The binding site considered here, on the ribonuclease VapC, poses a mixed chemical problem. Nonpolar side chains, which favour being buried away from water, lie among acidic and basic ones, which lose much if they are buried without a partner. The surface is built mostly from helices, with loops between them, so a binder has to cover greasy patches and answer charges within one small footprint. The binder is a nanobody, a single antibody domain that reaches its target mainly through three loops, CDR1, CDR2 and CDR3. No binding has been measured for anything described here: structures and outcomes alike are computed. Residues are numbered sequentially along each chain as shown.

The target, VapC, has the sequence: MIVLDTSALLDFLIGRPQKPRLLSRIAEDADLHAPHLIDVEALHALGRLVRTGVVSPERAAEARADAGSLTITRYPLGAMADRVWALRDNLSAYGASFVALAEALAAPLVTCDRRLARVSRHYVDVEAF

The starting nanobody, which serves as the first reference, has the sequence: QVQLQESGGGLVQPGGSLRLSCIASGRTDGIFIMGWFRQVPGKERTFVSGIRLYNDYTYYVNSVKGRFTISRDRAKNTVYLQMNSLKPEDTAVYYCAAFILRGGRIYWGQGTQVTVSS

No binding pose is predicted with confidence for this starting nanobody, so its contacts cannot be read residue by residue. While that holds, side-chain chemistry is the only guide to an outcome.

The first candidate carries two substitutions, Y57N in CDR2 and L101Y in CDR3. Once they are introduced, the nanobody becomes a weaker binder, by prediction, and the reference stands. Y57N exchanges a large aromatic ring for a small polar amide, while L101Y exchanges a compact nonpolar side chain for a larger ring with a hydroxyl. Without a reliable pose, the loss cannot be divided between them.

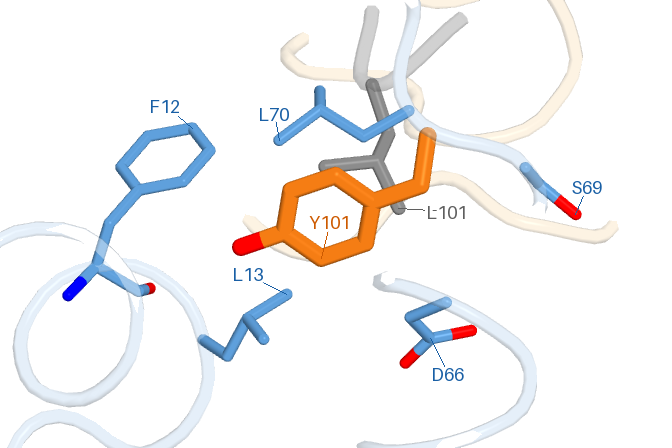
L101Y, with the old side chain in gray, the new one in orange and target residues F12, L13, D66, S69 and L70 in blue. Here and below, any dashes link polar atoms that lie close in one sampled model; only those that persist from model to model count as bonds in the text.

The next candidate carries L101Y alone. Relative to the reference, it is predicted to bind worse, so the leucine is kept. Here the predicted loss belongs to this one substitution. The added bulk or the hydroxyl may suit the surroundings less well than leucine does, although no trustworthy contacts are available to confirm it.

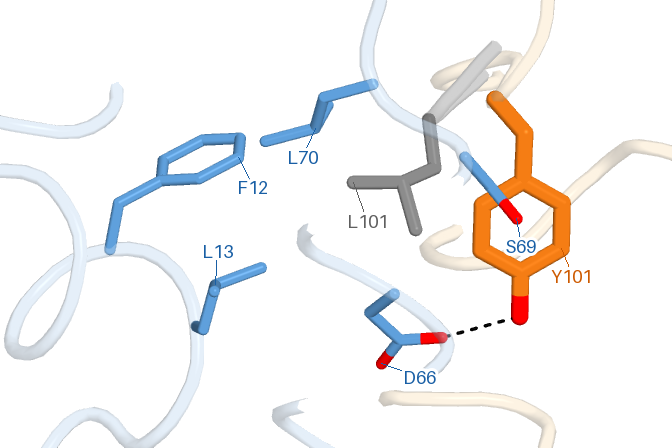
L101Y as a single substitution, near target residues F12, L13, D66, S69 and L70.

R52S in CDR2 and R102G in CDR3 come next. Under this pair, interaction with the target is predicted to be disfavoured, and the reference is unchanged. Both substitutions remove a long, positively charged side chain. Lost charge is a plausible reason on a target that carries acidic residues, but which arginine matters more is left open.

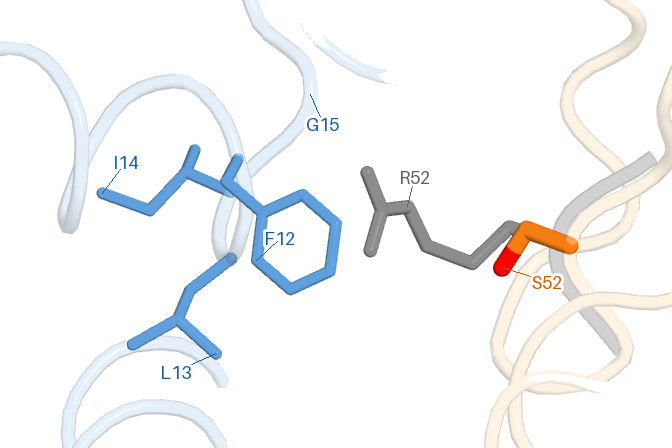
R52S, near target residues F12, L13, I14 and G15.

Another candidate combines Y57W in CDR2 with F99Y in CDR3. If tested, it should come out about level with the reference, which is therefore retained. Both substitutions keep an aromatic ring, which may be why so little changes. It is equally possible that a small gain at one position hides a small loss at the other.

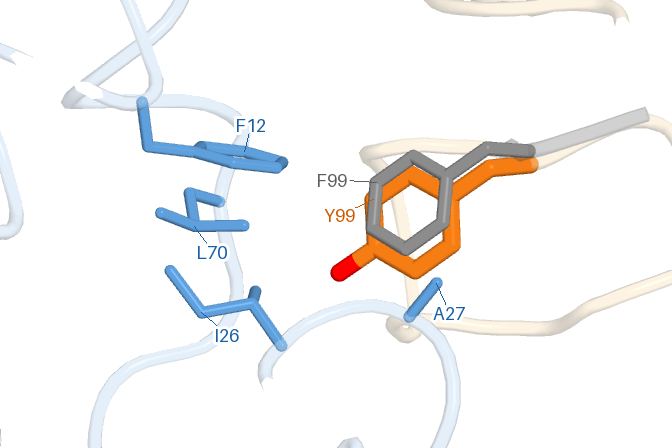
F99Y, near target residues F12, I26, A27 and L70.

Three substitutions follow together: F32I and I33V in CDR1, and G103A in CDR3. The interaction made by this candidate is predicted to lose strength against the reference, and none of the three is carried forward. F32I gives up an aromatic ring, I33V trims a nonpolar side chain slightly, and G103A adds a methyl group where there was no side chain. With no dependable pose, the cause stays unassigned.

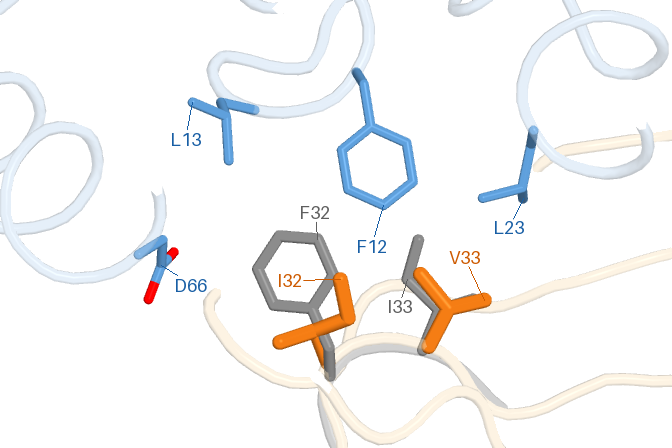
F32I and I33V, near target residues F12, L13, L23 and D66.

G104L and I106A, both in CDR3, form the next candidate. Once they are introduced, the nanobody is expected to become a weaker binder, and the reference remains. The two move bulk in opposite directions, since G104L adds a large nonpolar side chain and I106A cuts one down to a methyl group. Either could do harm, and the computed result does not separate them.

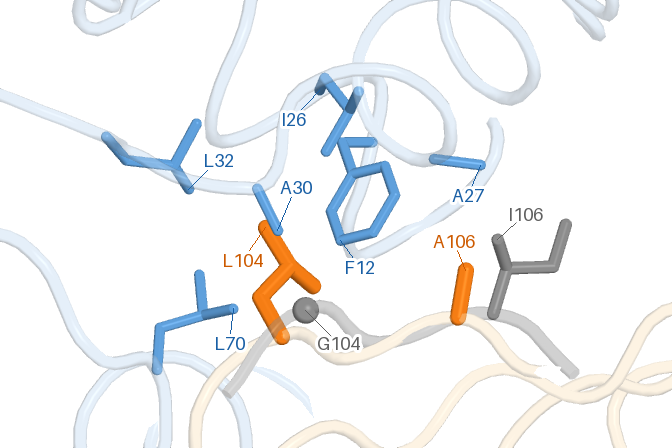
G104L and I106A, near target residues F12, I26, A27, A30, L32 and L70.

The candidate with Y57F in CDR2 and F99G in CDR3 is next. Relative to the reference, it is predicted to bind worse, and it is set aside. Y57F removes only a hydroxyl, whereas F99G removes an entire aromatic side chain and frees the backbone to flex. The second is the larger chemical change, but the pair does not prove that it is the cause.

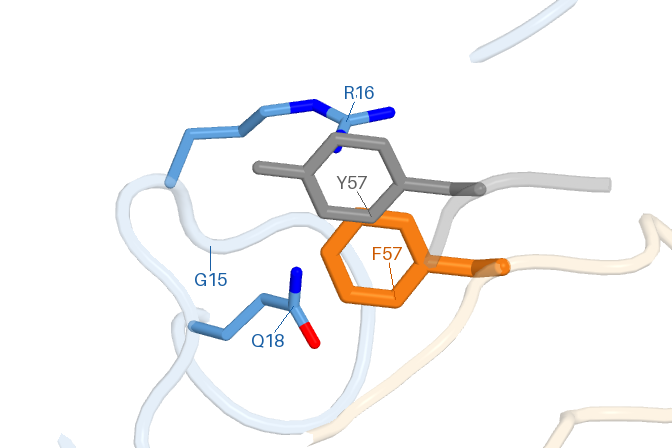
Y57F, near target residues G15, R16 and Q18.

I33N in CDR1, R52Q in CDR2 and R102Y in CDR3 are then combined. Under these substitutions, interaction with the target is predicted to be disfavoured, so the reference does not move. I33N makes a nonpolar position polar, and the other two each remove a positive charge. Any of these could cost affinity in the model, and no confident contacts decide between them.

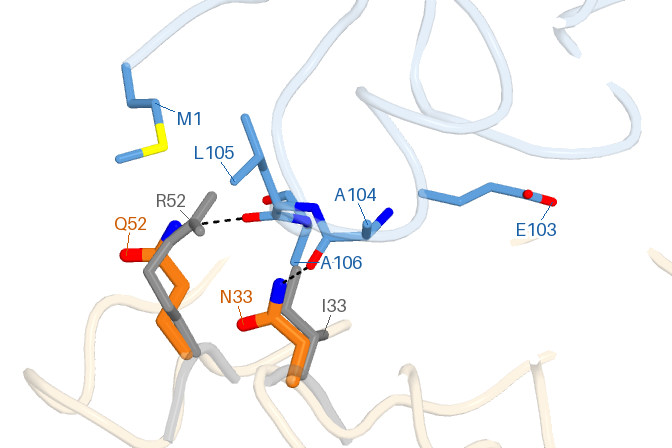
I33N and R52Q, with the old binder laid onto the new pose, near target residues M1, E103, A104, L105 and A106.

Y57T in CDR2 and I106L in CDR3 make up the following candidate. If tested, it should come out ahead of the reference, and both substitutions are carried forward. A pose is now predicted with confidence. In it, T57 makes only slight contact with the target's G15 and Q18, while L106 rests against A27 and E28. The nonpolar contact with A27 may help, but the earlier contacts are unknown and the gain is shared by the pair.

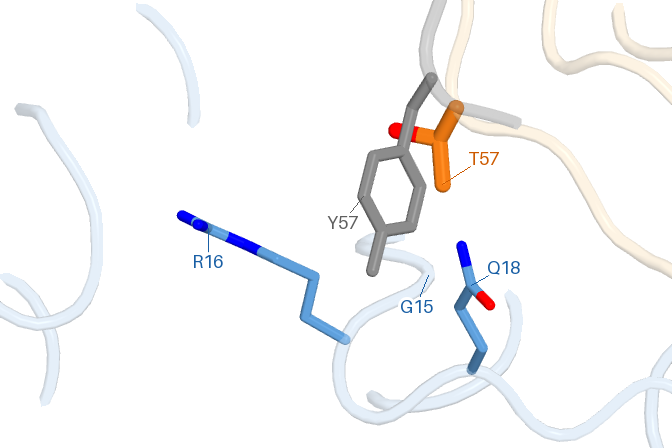
Y57T, near target residues G15, R16 and Q18.

From this new reference, one candidate takes I33S in CDR1 with Y54W and N55R in CDR2. The interaction it makes is predicted to lose a great deal of strength, and the reference holds. There, I33 sits against the target's F12 and L23, Y54 lies against R59, and N55 has no steady contact. With all three changed, the confident pose disappears. A small polar serine is a poor replacement for isoleucine beside F12 and L23, which may contribute, but the share of each substitution is unknown.

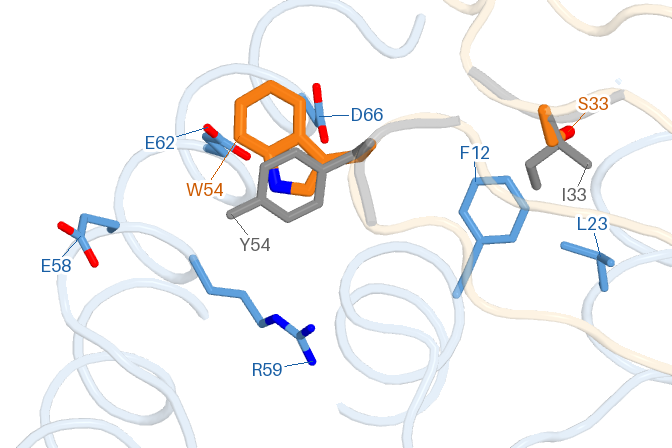
I33S and Y54W, with the variant laid onto the earlier design's pose, near target residues F12, L23, E58, R59, E62 and D66.

Y54D in CDR2 and L101E in CDR3 are tried next. Once they are introduced, the nanobody becomes a much weaker binder, by prediction, and neither is kept. In the reference, Y54 lies against R59, and L101 against D66, S69 and L70. Again no confident pose survives. L101E sets a negative charge where the acidic D66 is close by, so repulsion is a likely part of the loss, though Y54D changes at the same time.

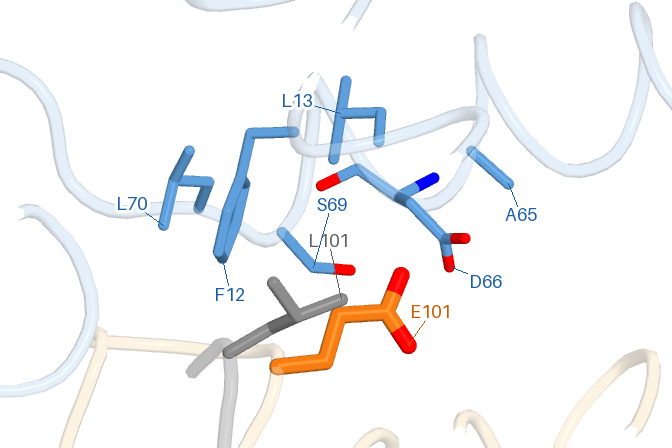
L101E, with the variant laid onto the earlier design's pose, near target residues F12, L13, A65, D66, S69 and L70.

N55R in CDR2 now appears alone. Relative to the reference, it is predicted to bind far better, and it is carried forward. N55 had no steady contact, whereas R55 forms a salt bridge with the target's E62. It also lies along R59, a residue of like charge. The pairing of opposite charges with E62 probably outweighs that repulsion, and also the loss of Y54's contact with R59.

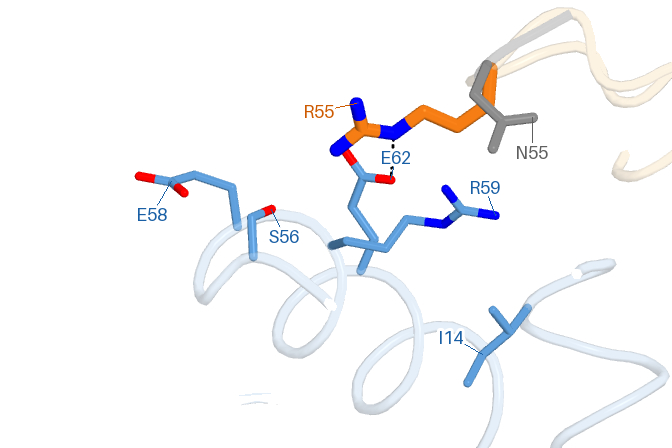
N55R, near target residues I14, S56, E58, R59 and E62.

The next candidate has Y54R and T58L in CDR2 and R102K in CDR3. Under these substitutions, interaction with the target is predicted to be favoured, and all three enter the reference. Y54 had only grazed D66, while R54 forms a salt bridge with it and lies against E62. L58 touches P17 lightly, much as T58 had touched Q18, and K102 loses a backbone hydrogen bond to S69. The new charge pairing is the likeliest source of the gain, though the three are not tested apart.

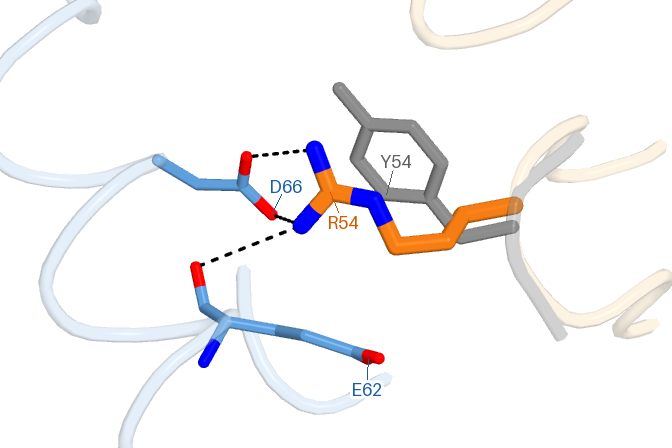
Y54R, near target residues E62 and D66.

I33L in CDR1 and G104R in CDR3 follow. If tested, this candidate should come out far behind the reference, which is unchanged. L33 keeps contact with L23 but loses F12. R104 gains a hydrogen bond to the backbone of A30 and lies against A30 and D31, where G104 had only skimmed A30 and T71. These new contacts do not explain so large a loss; a long side chain in place of glycine may disturb the fit, as Y59 also loses its contacts with R16.

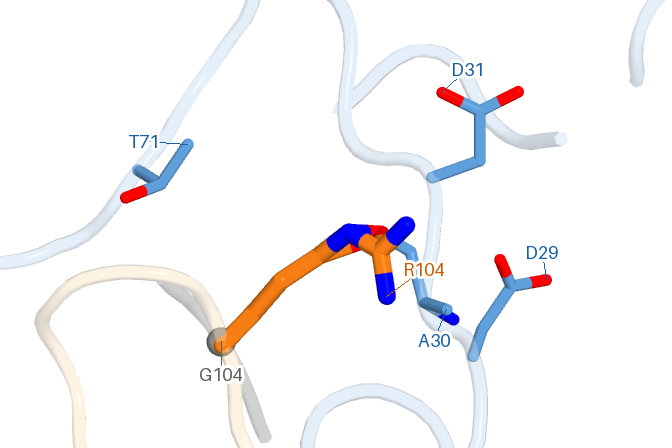
G104R, near target residues D29, A30, D31 and T71.

Next come T57E in CDR2 and F99R in CDR3. The interaction made by this candidate is predicted to lose much of its strength against the reference, and both are dropped. E57 gains a salt bridge with R59 in place of T57's contact with P17. F99 had rested against F12, A27 and L70; R99 keeps only A27 of these, with hydrogen bonds to the backbone of I26 and A27. Putting a charge in this nonpolar pocket is a plausible reason for the loss, even with the new polar contacts.

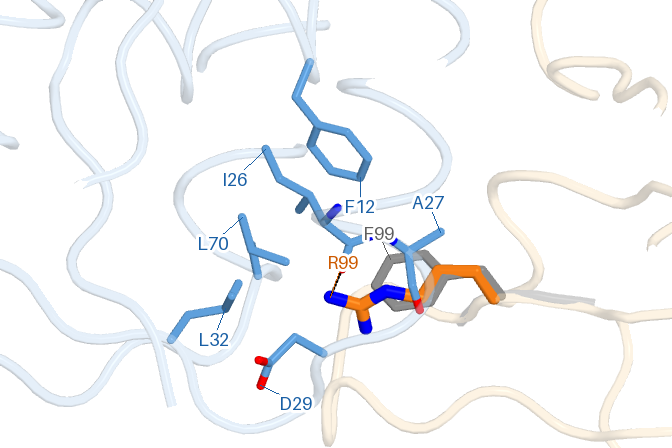
F99R, near target residues F12, I26, A27, D29, L32 and L70.

The pair I33V in CDR1 and G104S in CDR3 is then introduced. Once both are in place, the nanobody becomes a tighter binder, by prediction, and they are carried forward. V33 stays against L23 but gives up F12, while S104 gains a hydrogen bond to the backbone of T71. That bond, made by a small polar side chain, may account for the gain, although the two substitutions are not separated.

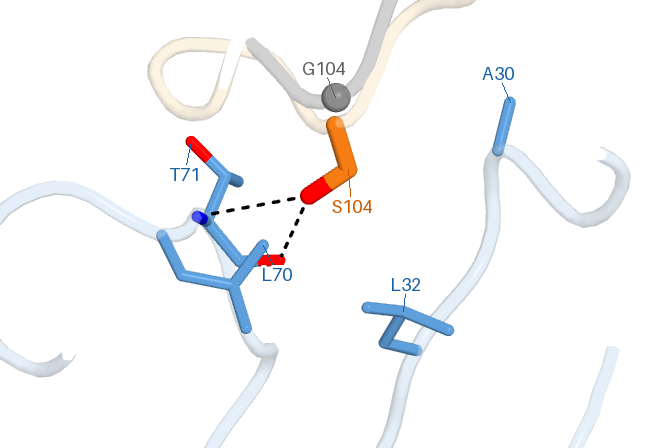
G104S, near target residues A30, L32, L70 and T71.

F32S in CDR1 is paired with R54K in CDR2. Relative to the reference, this candidate is predicted to bind far worse, and it is not adopted. F32 had lain against F12, L13 and D66, whereas S32 has no steady contact. K54 keeps the salt bridge with D66 but loses contact with E62. The missing aromatic ring is the larger change and the more likely cause, though the pair leaves some doubt.

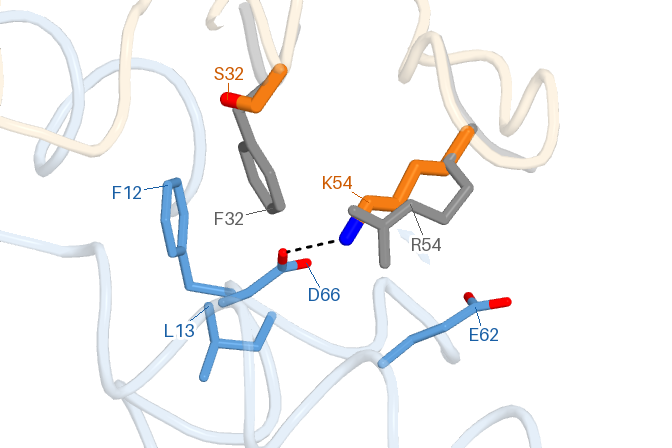
F32S and R54K, near target residues F12, L13, E62 and D66.

The overall best is therefore the reference that carries I33V, Y54R, N55R, Y57T, T58L, R102K, G104S and I106L. It is predicted to bind far better than the starting nanobody, and its modelled interface is confident. Its sequence is: QVQLQESGGGLVQPGGSLRLSCIASGRTDGIFVMGWFRQVPGKERTFVSGIRLRRDTLYYVNSVKGRFTISRDRAKNTVYLQMNSLKPEDTAVYYCAAFILKGSRLYWGQGTQVTVSS

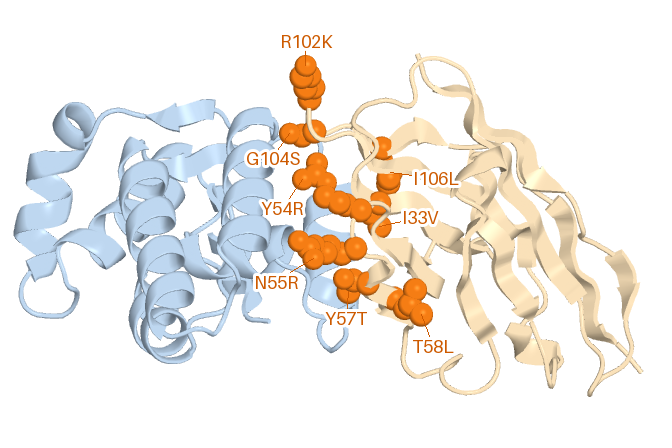
The whole final complex, with the target in pale blue, the binder in pale orange and the side chains that differ from the start as orange spheres.

Taken together, the predictions favour a binder that meets this target with nonpolar side chains at its centre and positive charge beside its acidic helix. Position 55 gives the clearest lesson: arginine alone brings a large predicted gain, pairing with E62. Arginine at 54, which reaches D66 and E62, looks valuable too, but arrived in company. At 101 leucine is favoured, since tyrosine alone is predicted to be worse, and glutamate fares badly in a pair. An aromatic residue at 99 suits the pocket formed by F12, A27 and L70; tyrosine appears tolerable there, while glycine and arginine both occur in losing pairs. Phenylalanine at 32 and a nonpolar residue at 33 are also favoured, with valine acceptable at 33 in the final setting. At 104 the predictions favour something small, with serine able to bond to T71, and leucine at 106 covers A27 and E28. R52, which bonds to the backbone of L13, is best kept, as both replacements come in weaker candidates. What to avoid is negative charge near D66, charge or lost bulk in the nonpolar pocket, and large side chains at 104. The separate effects of Y57T, T58L and R102K remain unresolved.